Client: The target is a DinB-like domain-containing protein from Cytophagales.

Target sequence: MEPSRNNSETLYKSFELTYHLWNKWLSELDFSTLVLVPSSGGWSIGQLYLHLINETNWYLDQVIECLGNSANHSEQMTESAKVMFANNSFPDIKIKGDTAINDSIPQPESKEALLDSFLLMMQKAQEVWTTFLHCDKHGKSQHPGLGYFSPEEWMQYADMHFRHHRKQKDHILAMIHND

Starting minibinder: MTAEERHERLLELIERLFAAMKEEAAGDPELAAEYRRRMERLRAFVDDNPGDDSREARYALAQQLQELEQYAKESGVRDLAEQFLVVKLAIALH

This is the structural model for those sequences.
């Protein structure tokens, strides 16, 4: 089935709205808050934003990999990924008795640098999406744990990934407030 | 989280997956042996790469968990497939 222009515009608009909400939240926090690690451990808000930026830039690189070719066009996402995409959300991930397993991420250098990186991510998303919409053909690229995604599926995934982390952001803010 | 703390957490998760596998594959020795071989490969990867939290390492781990998840579905062990999926998402795709 050819993706409709309305569906592609809806997916991009959802991501854009998600970006603006997270950007507003970032703008409301001073740098000392952004780099404060909860006493219980884990990421600071600033580290969480860098994680989201780094992962989203990689998802956008996957969209680029899909453009101008038909590689993997008949491949699909896994059955579990189909459920996630149908729900338009990551499942509620709870591993009983575990603490979060977070990547090692440096603190942002400054609030200005973080805001700039976040803006550059959104500018990349816009450029990549504009290129996709004018591209005559595209394939798919592999997500290592969820099978193969099309450009639209990568964009939806990026939005789902941001929304998945909202609870974590709120939890970090609550923890550093009580510290 | 230090690289050592992350490594210890990953090993703890893998041991819990071993325990779940032993419970779910109980009474089927061939199935249990195949799961043990696959799970030991996963454990060896983590043991051989302490402190590697790069995207490449995370995605290699996700690939192995995806293969385990798929094998569990094909073997009809759906509760175990769900556990592999949950751990895959928590570790590699967060």
């Amino acid at each position: 089935m050819e993706p409709s222009r309305n569906n592609s515009e809806t997916l991009y608009k959802s991501f854009e709205l998600t970006y603006h909400l997270w950007n507003k939240w970032l703008s409301e926090l001073d740098f000392s808050t952004l780099v404060l690690v909860p006493s219980s451990g884990g990421w600071s808000i600033g580290q969480l934003y860098l994680h989201l930026i780094n992962e989203t830039n990689w998802y956008l690189d996957q969209v680029i990999e899909c453009l101008g070719n038909s590689a993997n066009h008949s491949e699909q996402m896994t059955e579990s990924a189909k459920v996630m995409f149908a729900n338009n959300s990551f499942p509620d991930i709870k591993i009983k008795g575990d603490t979060a397993i977070n990547d090692s991420i440096p603190q942002p250098e400054s609030k200005e640098a973080l805001l700039d990186s976040f803006l550059l991510m959104m500018q990349k998303a816009q450029e990549v999406w504009t290129t996709f919409l004018h591209c005559d053909k595209h394939g798919k690229s592999q997500h290592p744990g969820l099978g193969y995604f099309s450009p639209e599926e990568w964009m939806q995934y990026a939005d789902m990934h941001f929304r998945h982390h909202r609870k974590q952001k709120d939890h970090i803010l609550a923890m550093i407030h009580n510290d | 989280m230090t690289a050592e703390e992350r490594h210890e957490r990953l090993l703890e998760l893998i041991e819990r997956l071993f325990a779940a596998m032993k419970e779910e594959a109980a009474g089927d020795p061939e199935l249990a042996a195949e799961y043990r071989r696959r799970m030991e490969r996963l454990r060896a990867f983590v043991d051989d790469n302490p402190g590697d939290d790069s995207r490449e390492a995370r995605y290699a781990l996700a690939q192995q968990l995806q293969e385990l998840e798929q094998y569990a579905k094909e073997s009809g062990v759906r509760d175990l497939a769900e556990q592999f999926l949950v751990v895959k998402l928590a570790i590699a795709l967060h």

Consultant: The structures and binding effects here, however plausible, are computed rather than measured.

Client: Give me a call on L85M+L93P: keep, cut, or indifferent? Binder Leu85 rests on target Ser80, and Leu93 on target His143.

Consultant: Cut; predicted binding worsens sharply, and no reliable complex emerges. Proline may distort the end of the binder's fourth helix, though the methionine could contribute.

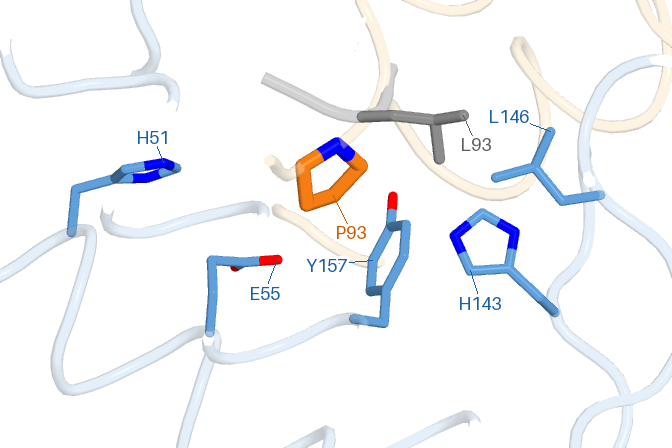
L93P overlaid on the earlier pose near target His143 and Tyr157, with the old side chain gray, the new orange and target residues blue. Only one of the repeated predictions is pictured each time, with dashes for its possible hydrogen bonds; a bond that most other predictions lack is treated as absent in the text.

Client: Binder Arg55 salt-bridges to target Glu55 and touches Asn54 and Trp58. The backbone of binder His94 hydrogen-bonds to target His51, His161 and His165. Does R55M+H94L weaken binding?

Consultant: Yes, severely in the prediction, which leaves the binder's placement uncertain. Both sites turn hydrophobic in polar surroundings, so either could be responsible.

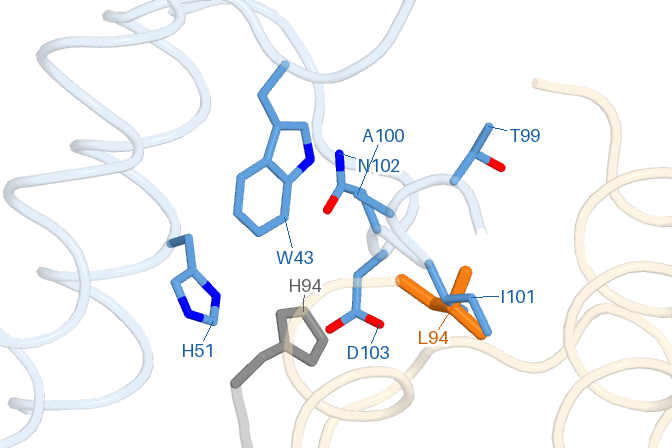
H94L overlaid on the earlier pose near target Trp43 and His51.

Client: Binder Asp53 hydrogen-bonds to target Ser104 beside the like-charged Asp103, while binder Val86 grazes target Ile93 to Ile95. Is the interaction likely to be reinforced by D53H+V86L?

Consultant: No, it is predicted to be undermined. Leu86 reaches target Pro91 and Ile93, but His53 loses the hydrogen bond, and the first helix gives up contacts with target Thr99 and Ile101. Those losses may outweigh relief of the charge repulsion.

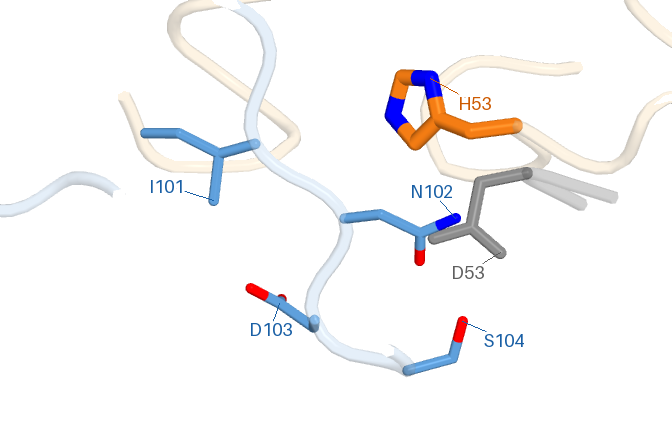
D53H beside target Asp103 and Ser104.

Client: Binder Arg58 pairs with target Glu55 and Asp103, and binder Lys88 hydrogen-bonds to target Gly145's backbone. Briefly: R58A+K88I and binding?

Consultant: Impairs it badly in the model, with no dependable pose. Neither replacement can make those side-chain bonds, which plausibly help orient the binder.

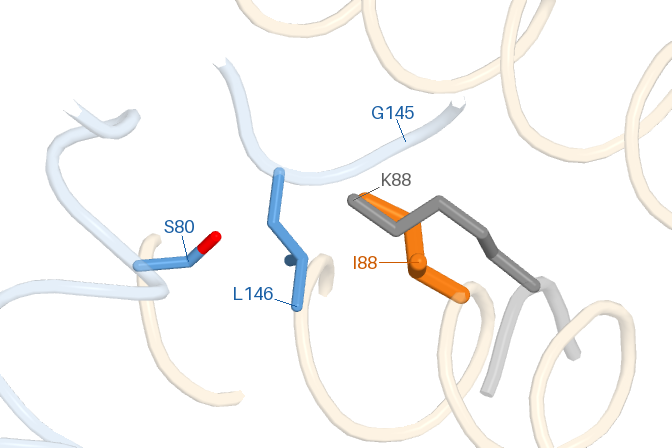
K88I near target Gly145 and Leu146.

Client: Binder Gln63 brushes target Gln142 and Pro144, and Leu93 sits against target His143. Your call on Q63E+L93F?

Consultant: Cut; predicted binding worsens. Glu63 settles on target Pro144 and Phe93 adds target Leu146, but the first helix loses a bond to target Thr99 and packing on Ile95. Local gains may come at a cost elsewhere.

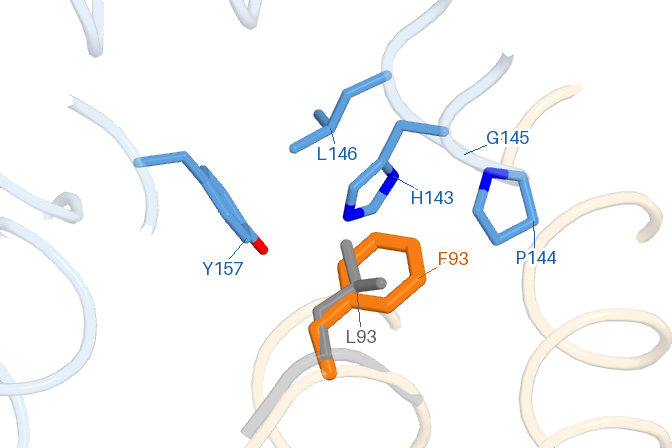
L93F near target His143 and Leu146.

Client: Binder Gln66 lies against target Gly145. Does Q66Y weaken binding?

Consultant: No, predicted binding looks unaffected, so Gln66 stays. The ring keeps that contact and reaches target Thr78, while gains and losses elsewhere seem to cancel.

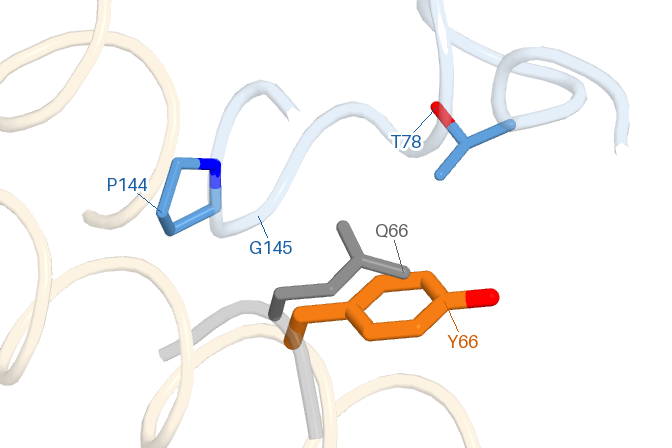
Q66Y near target Thr78 and Gly145.

Client: Binder Arg9 hydrogen-bonds to target Thr99 and leans on Ile101; Leu93 meets target His143. Is R9G+L93P likely to reinforce the interaction?

Consultant: No, the prediction is far weaker, without a trustworthy pose. Glycine and proline both tend to destabilize helices. Pro93 has now accompanied this result twice, though never alone.

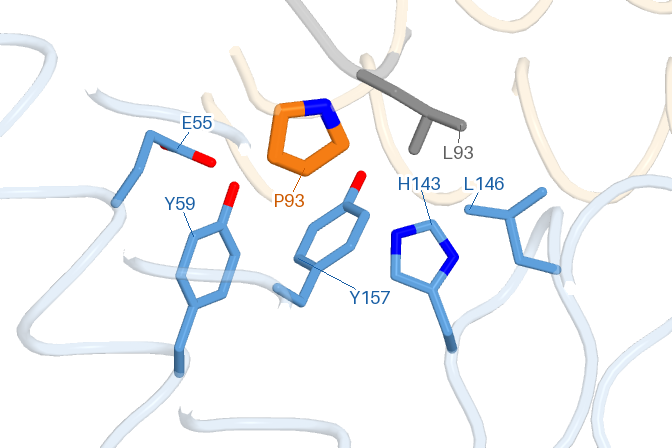
L93P overlaid on the earlier pose near target His143 and Leu146.

Client: Binder Arg9 still holds target Thr99 and Ile101, while binder Tyr59 hydrogen-bonds to target Glu55 and contacts Trp58 and Pro144. Briefly: R9L+Y59M?

Consultant: Impairs predicted binding. Leu9 merely touches target Thr99, and Met59 keeps only target Pro144. Losing the hydrogen bonds and the ring against the target's tryptophan may explain it.

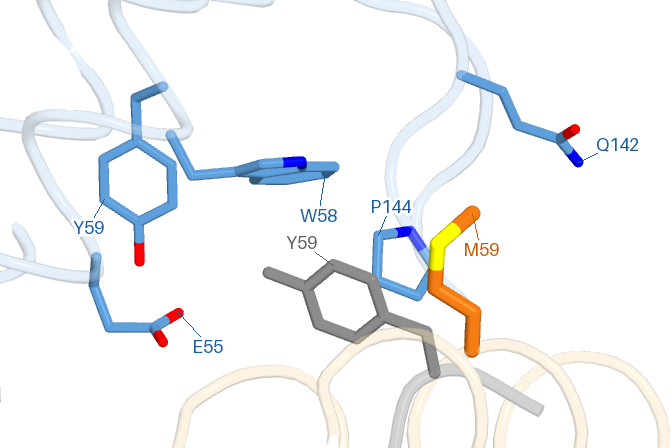
Y59M near target Glu55, Trp58 and Pro144.

Client: Binder Leu13 nestles against target Ile95 and Asp98. Keep or cut L13Y?

Consultant: Keep; predicted binding improves, making this the best design so far. Tyr13 covers target Ile95 and Ile101 and hydrogen-bonds to Thr99's backbone. A ring with a polar tip seems suited to a loop offering both hydrophobic side chains and exposed backbone.

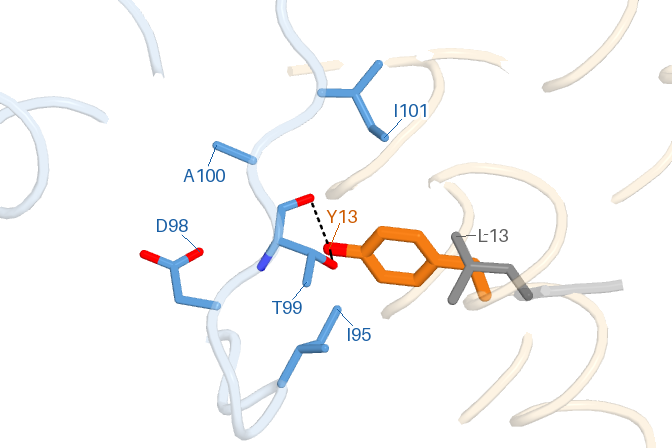
L13Y beside target Ile95, Thr99 and Ile101.

Client: Binder Arg16 touches target Ile95 and bonds to Lys96's backbone; Tyr59 meets target Glu55, Trp58 and Pro144. Does R16K+Y59R weaken binding?

Consultant: Yes, greatly in the model, and no convincing complex forms. Lysine may not reproduce arginine's bond, or position 59 may need its ring.

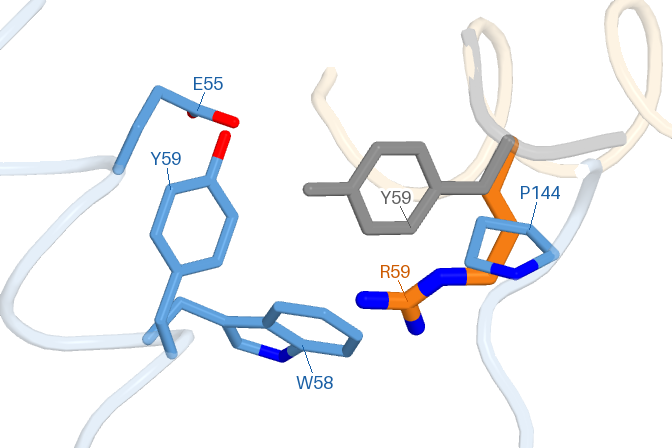
Y59R overlaid on the earlier pose near target Glu55 and Trp58.

Client: Tyr59 has those same partners, and binder His94 now bonds to target His51 and Asp103. Is Y59H+H94Q likely to reinforce the interaction?

Consultant: Yes, the prediction improves, and both changes carry forward. His59 loses the bond to target Glu55 but keeps a ring against Trp58 and Pro144, suggesting that packing matters more. Gln94 retains its predecessor's bonds and adds target Ile101's backbone, while its own backbone also engages target His161 and His165. The credit can't be divided.

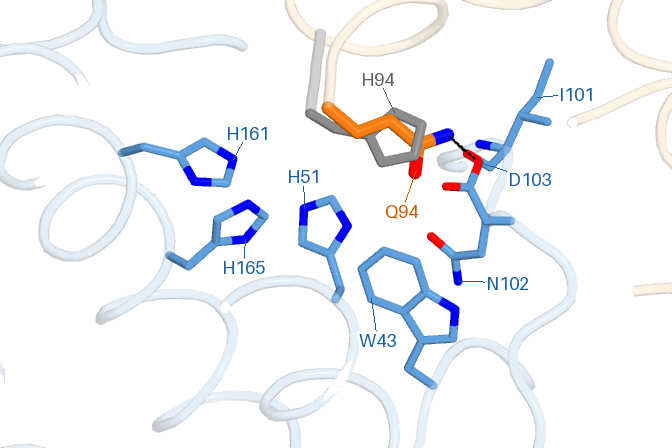
H94Q among target His51, Asp103, His161 and His165.

Client: Binder Ala90 only skims target Ile93 and Ile95. Briefly: A90F and binding?

Consultant: Impairs it greatly, as modelled. Phe90 presses on target Ile95, but the binder shifts and Tyr13 loses its bond to target Thr99. There is probably too little room for a ring.

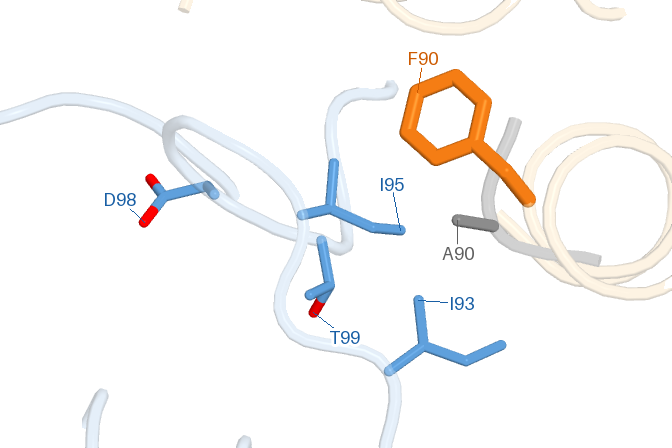
A90F near target Ile93 and Ile95.

Client: Binder Tyr13 contacts target Ile95, Asp98, Thr99 and Ile101, and Gln66 lies on target Gly145. What's your call on Y13N+Q66K?

Consultant: Cut; predicted binding worsens sharply. Lys66 keeps its contact, but Asn13 hardly reaches the target, the pose moves, and the first helix lets go of target Ile101. Losing the tyrosine is the likelier cause, though it isn't isolated.

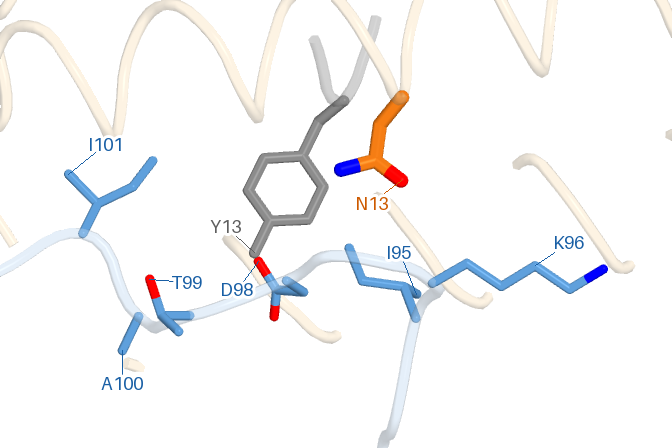
Y13N beside target Ile95, Thr99 and Ile101.

Client: Binder Arg55 engages target Asn54, Glu55 and Trp58, and binder Leu89 fits against target Met84, Pro91 and Ile93. Does R55F+L89F weaken binding?

Consultant: Yes, the predicted loss is large. Phe55 touches target Glu55 and Trp58 but forms neither the salt bridge nor the hydrogen bond. Phe89 trades target Met84 for Leu146. As with Met55, the missing charge is a plausible culprit.

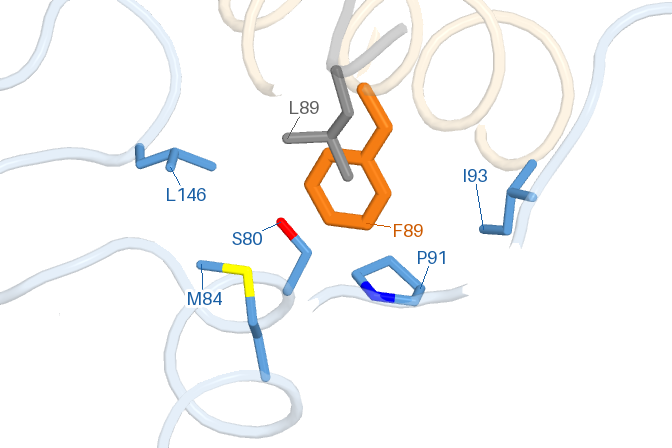
L89F near target Met84, Pro91 and Leu146.

Client: Binder Leu93 touches target His143, and Gln94 bonds to the target's three histidines, Ile101 and Asp103. Is L93F+Q94N likely to reinforce the interaction?

Consultant: No, it is predicted to be heavily undermined. Phe93 spreads over target His143 to Gly145 and its backbone bonds to His161, but Asn94 loses all of glutamine's hydrogen bonds. The shorter side chain may fall short, or the ring may displace the binder's tail.

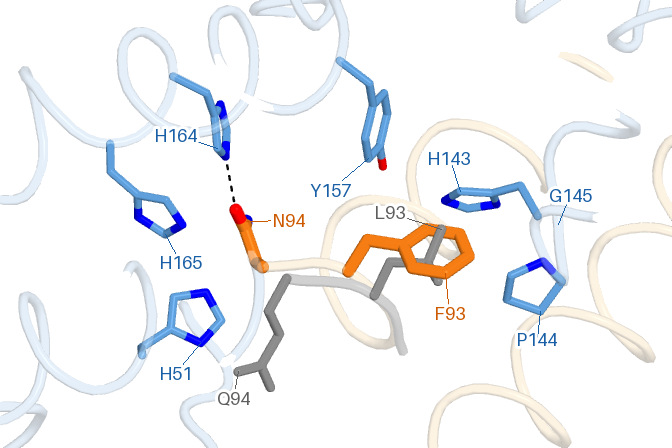
L93F+Q94N near target His51, His143 and His165.

Client: Binder Arg6 touches target Ile101 and bonds to Asn102's backbone, while Val86 rests on target Ile95. Briefly: R6Y+V86Q?

Consultant: Improves predicted binding, so both join the best design so far. Tyr6 lies on target Thr99 and Ile101, and Gln86 hydrogen-bonds to target Lys94's backbone. The pose shifts, costing some packing on Ile101 but pairing binder Met1's backbone with target Ala100 and Asn102. Those backbone bonds may explain the gain.

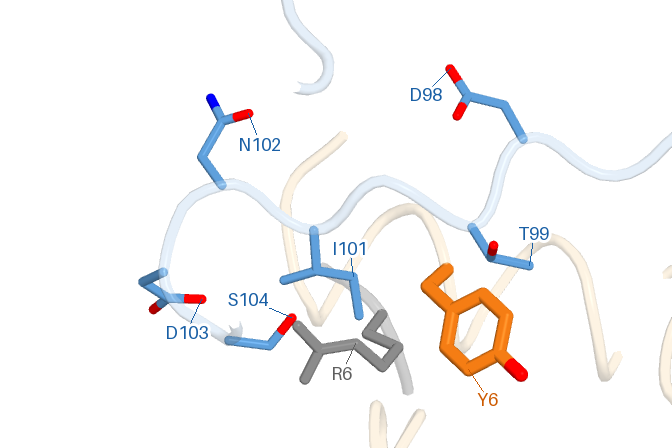
R6Y near target Thr99, Ile101 and Asn102.

Client: Binder Tyr6 covers target Thr99 and Ile101, and Ala92 grazes target His143, Pro144 and Tyr157. Keep or cut Y6R+A92I?

Consultant: Cut; predicted binding falls steeply. Arg6 regains its bond to target Asn102 and Ile92 meets target His143, Gly145 and Leu146, but binder Met1's backbone pairing disappears. Crowding at 92, loss of the tyrosine, or both could be responsible.

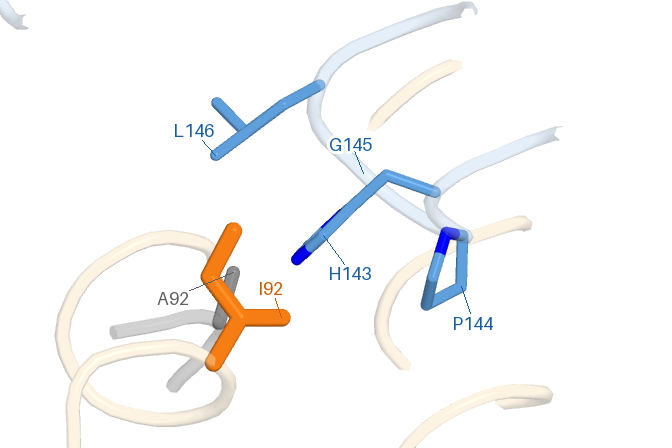
A92I near target His143, Gly145 and Leu146.

Client: Which design comes out best?

Consultant: The one with R6Y+L13Y+Y59H+V86Q+H94Q. It is predicted to bind far better than the start, with a confidently modelled interface.

Its sequence: MTAEEYHERLLEYIERLFAAMKEEAAGDPELAAEYRRRMERLRAFVDDNPGDDSREARHALAQQLQELEQYAKESGVRDLAEQFLQVKLAIALQ

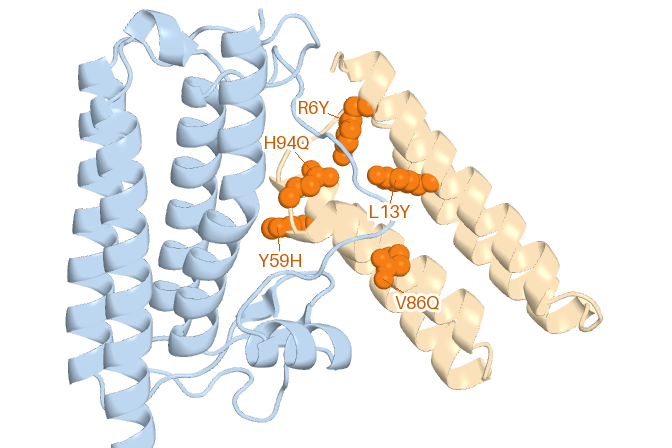
The final complex, with the target pale blue, the binder pale orange and the changed side chains as orange spheres.

Client: What does this target want from a binder?

Consultant: Along the target loop from Lys94 to Asn102, the predictions favor packing combined with backbone hydrogen bonds: binder tyrosines at 6 and 13, glutamine at 86, and Met1's backbone. Target Glu55 suits the binder's arginines at 55 and 58, while target Trp58 and Pro144 suit a ring at 59.

They also favor binder Lys88 against target Gly145, leucines at 89 and 93 on the hydrophobic patch around target Ile93, and glutamine at 94, with its backbone toward target His51, His161 and His165.

Avoid bulk at binder position 90 and probably 92, proline or phenylalanine at 93, leucine or asparagine at 94, and removing the charges at 55 and 58. Most changes came in pairs, so the clearest predicted lessons are Tyr13's benefit and Phe90's cost.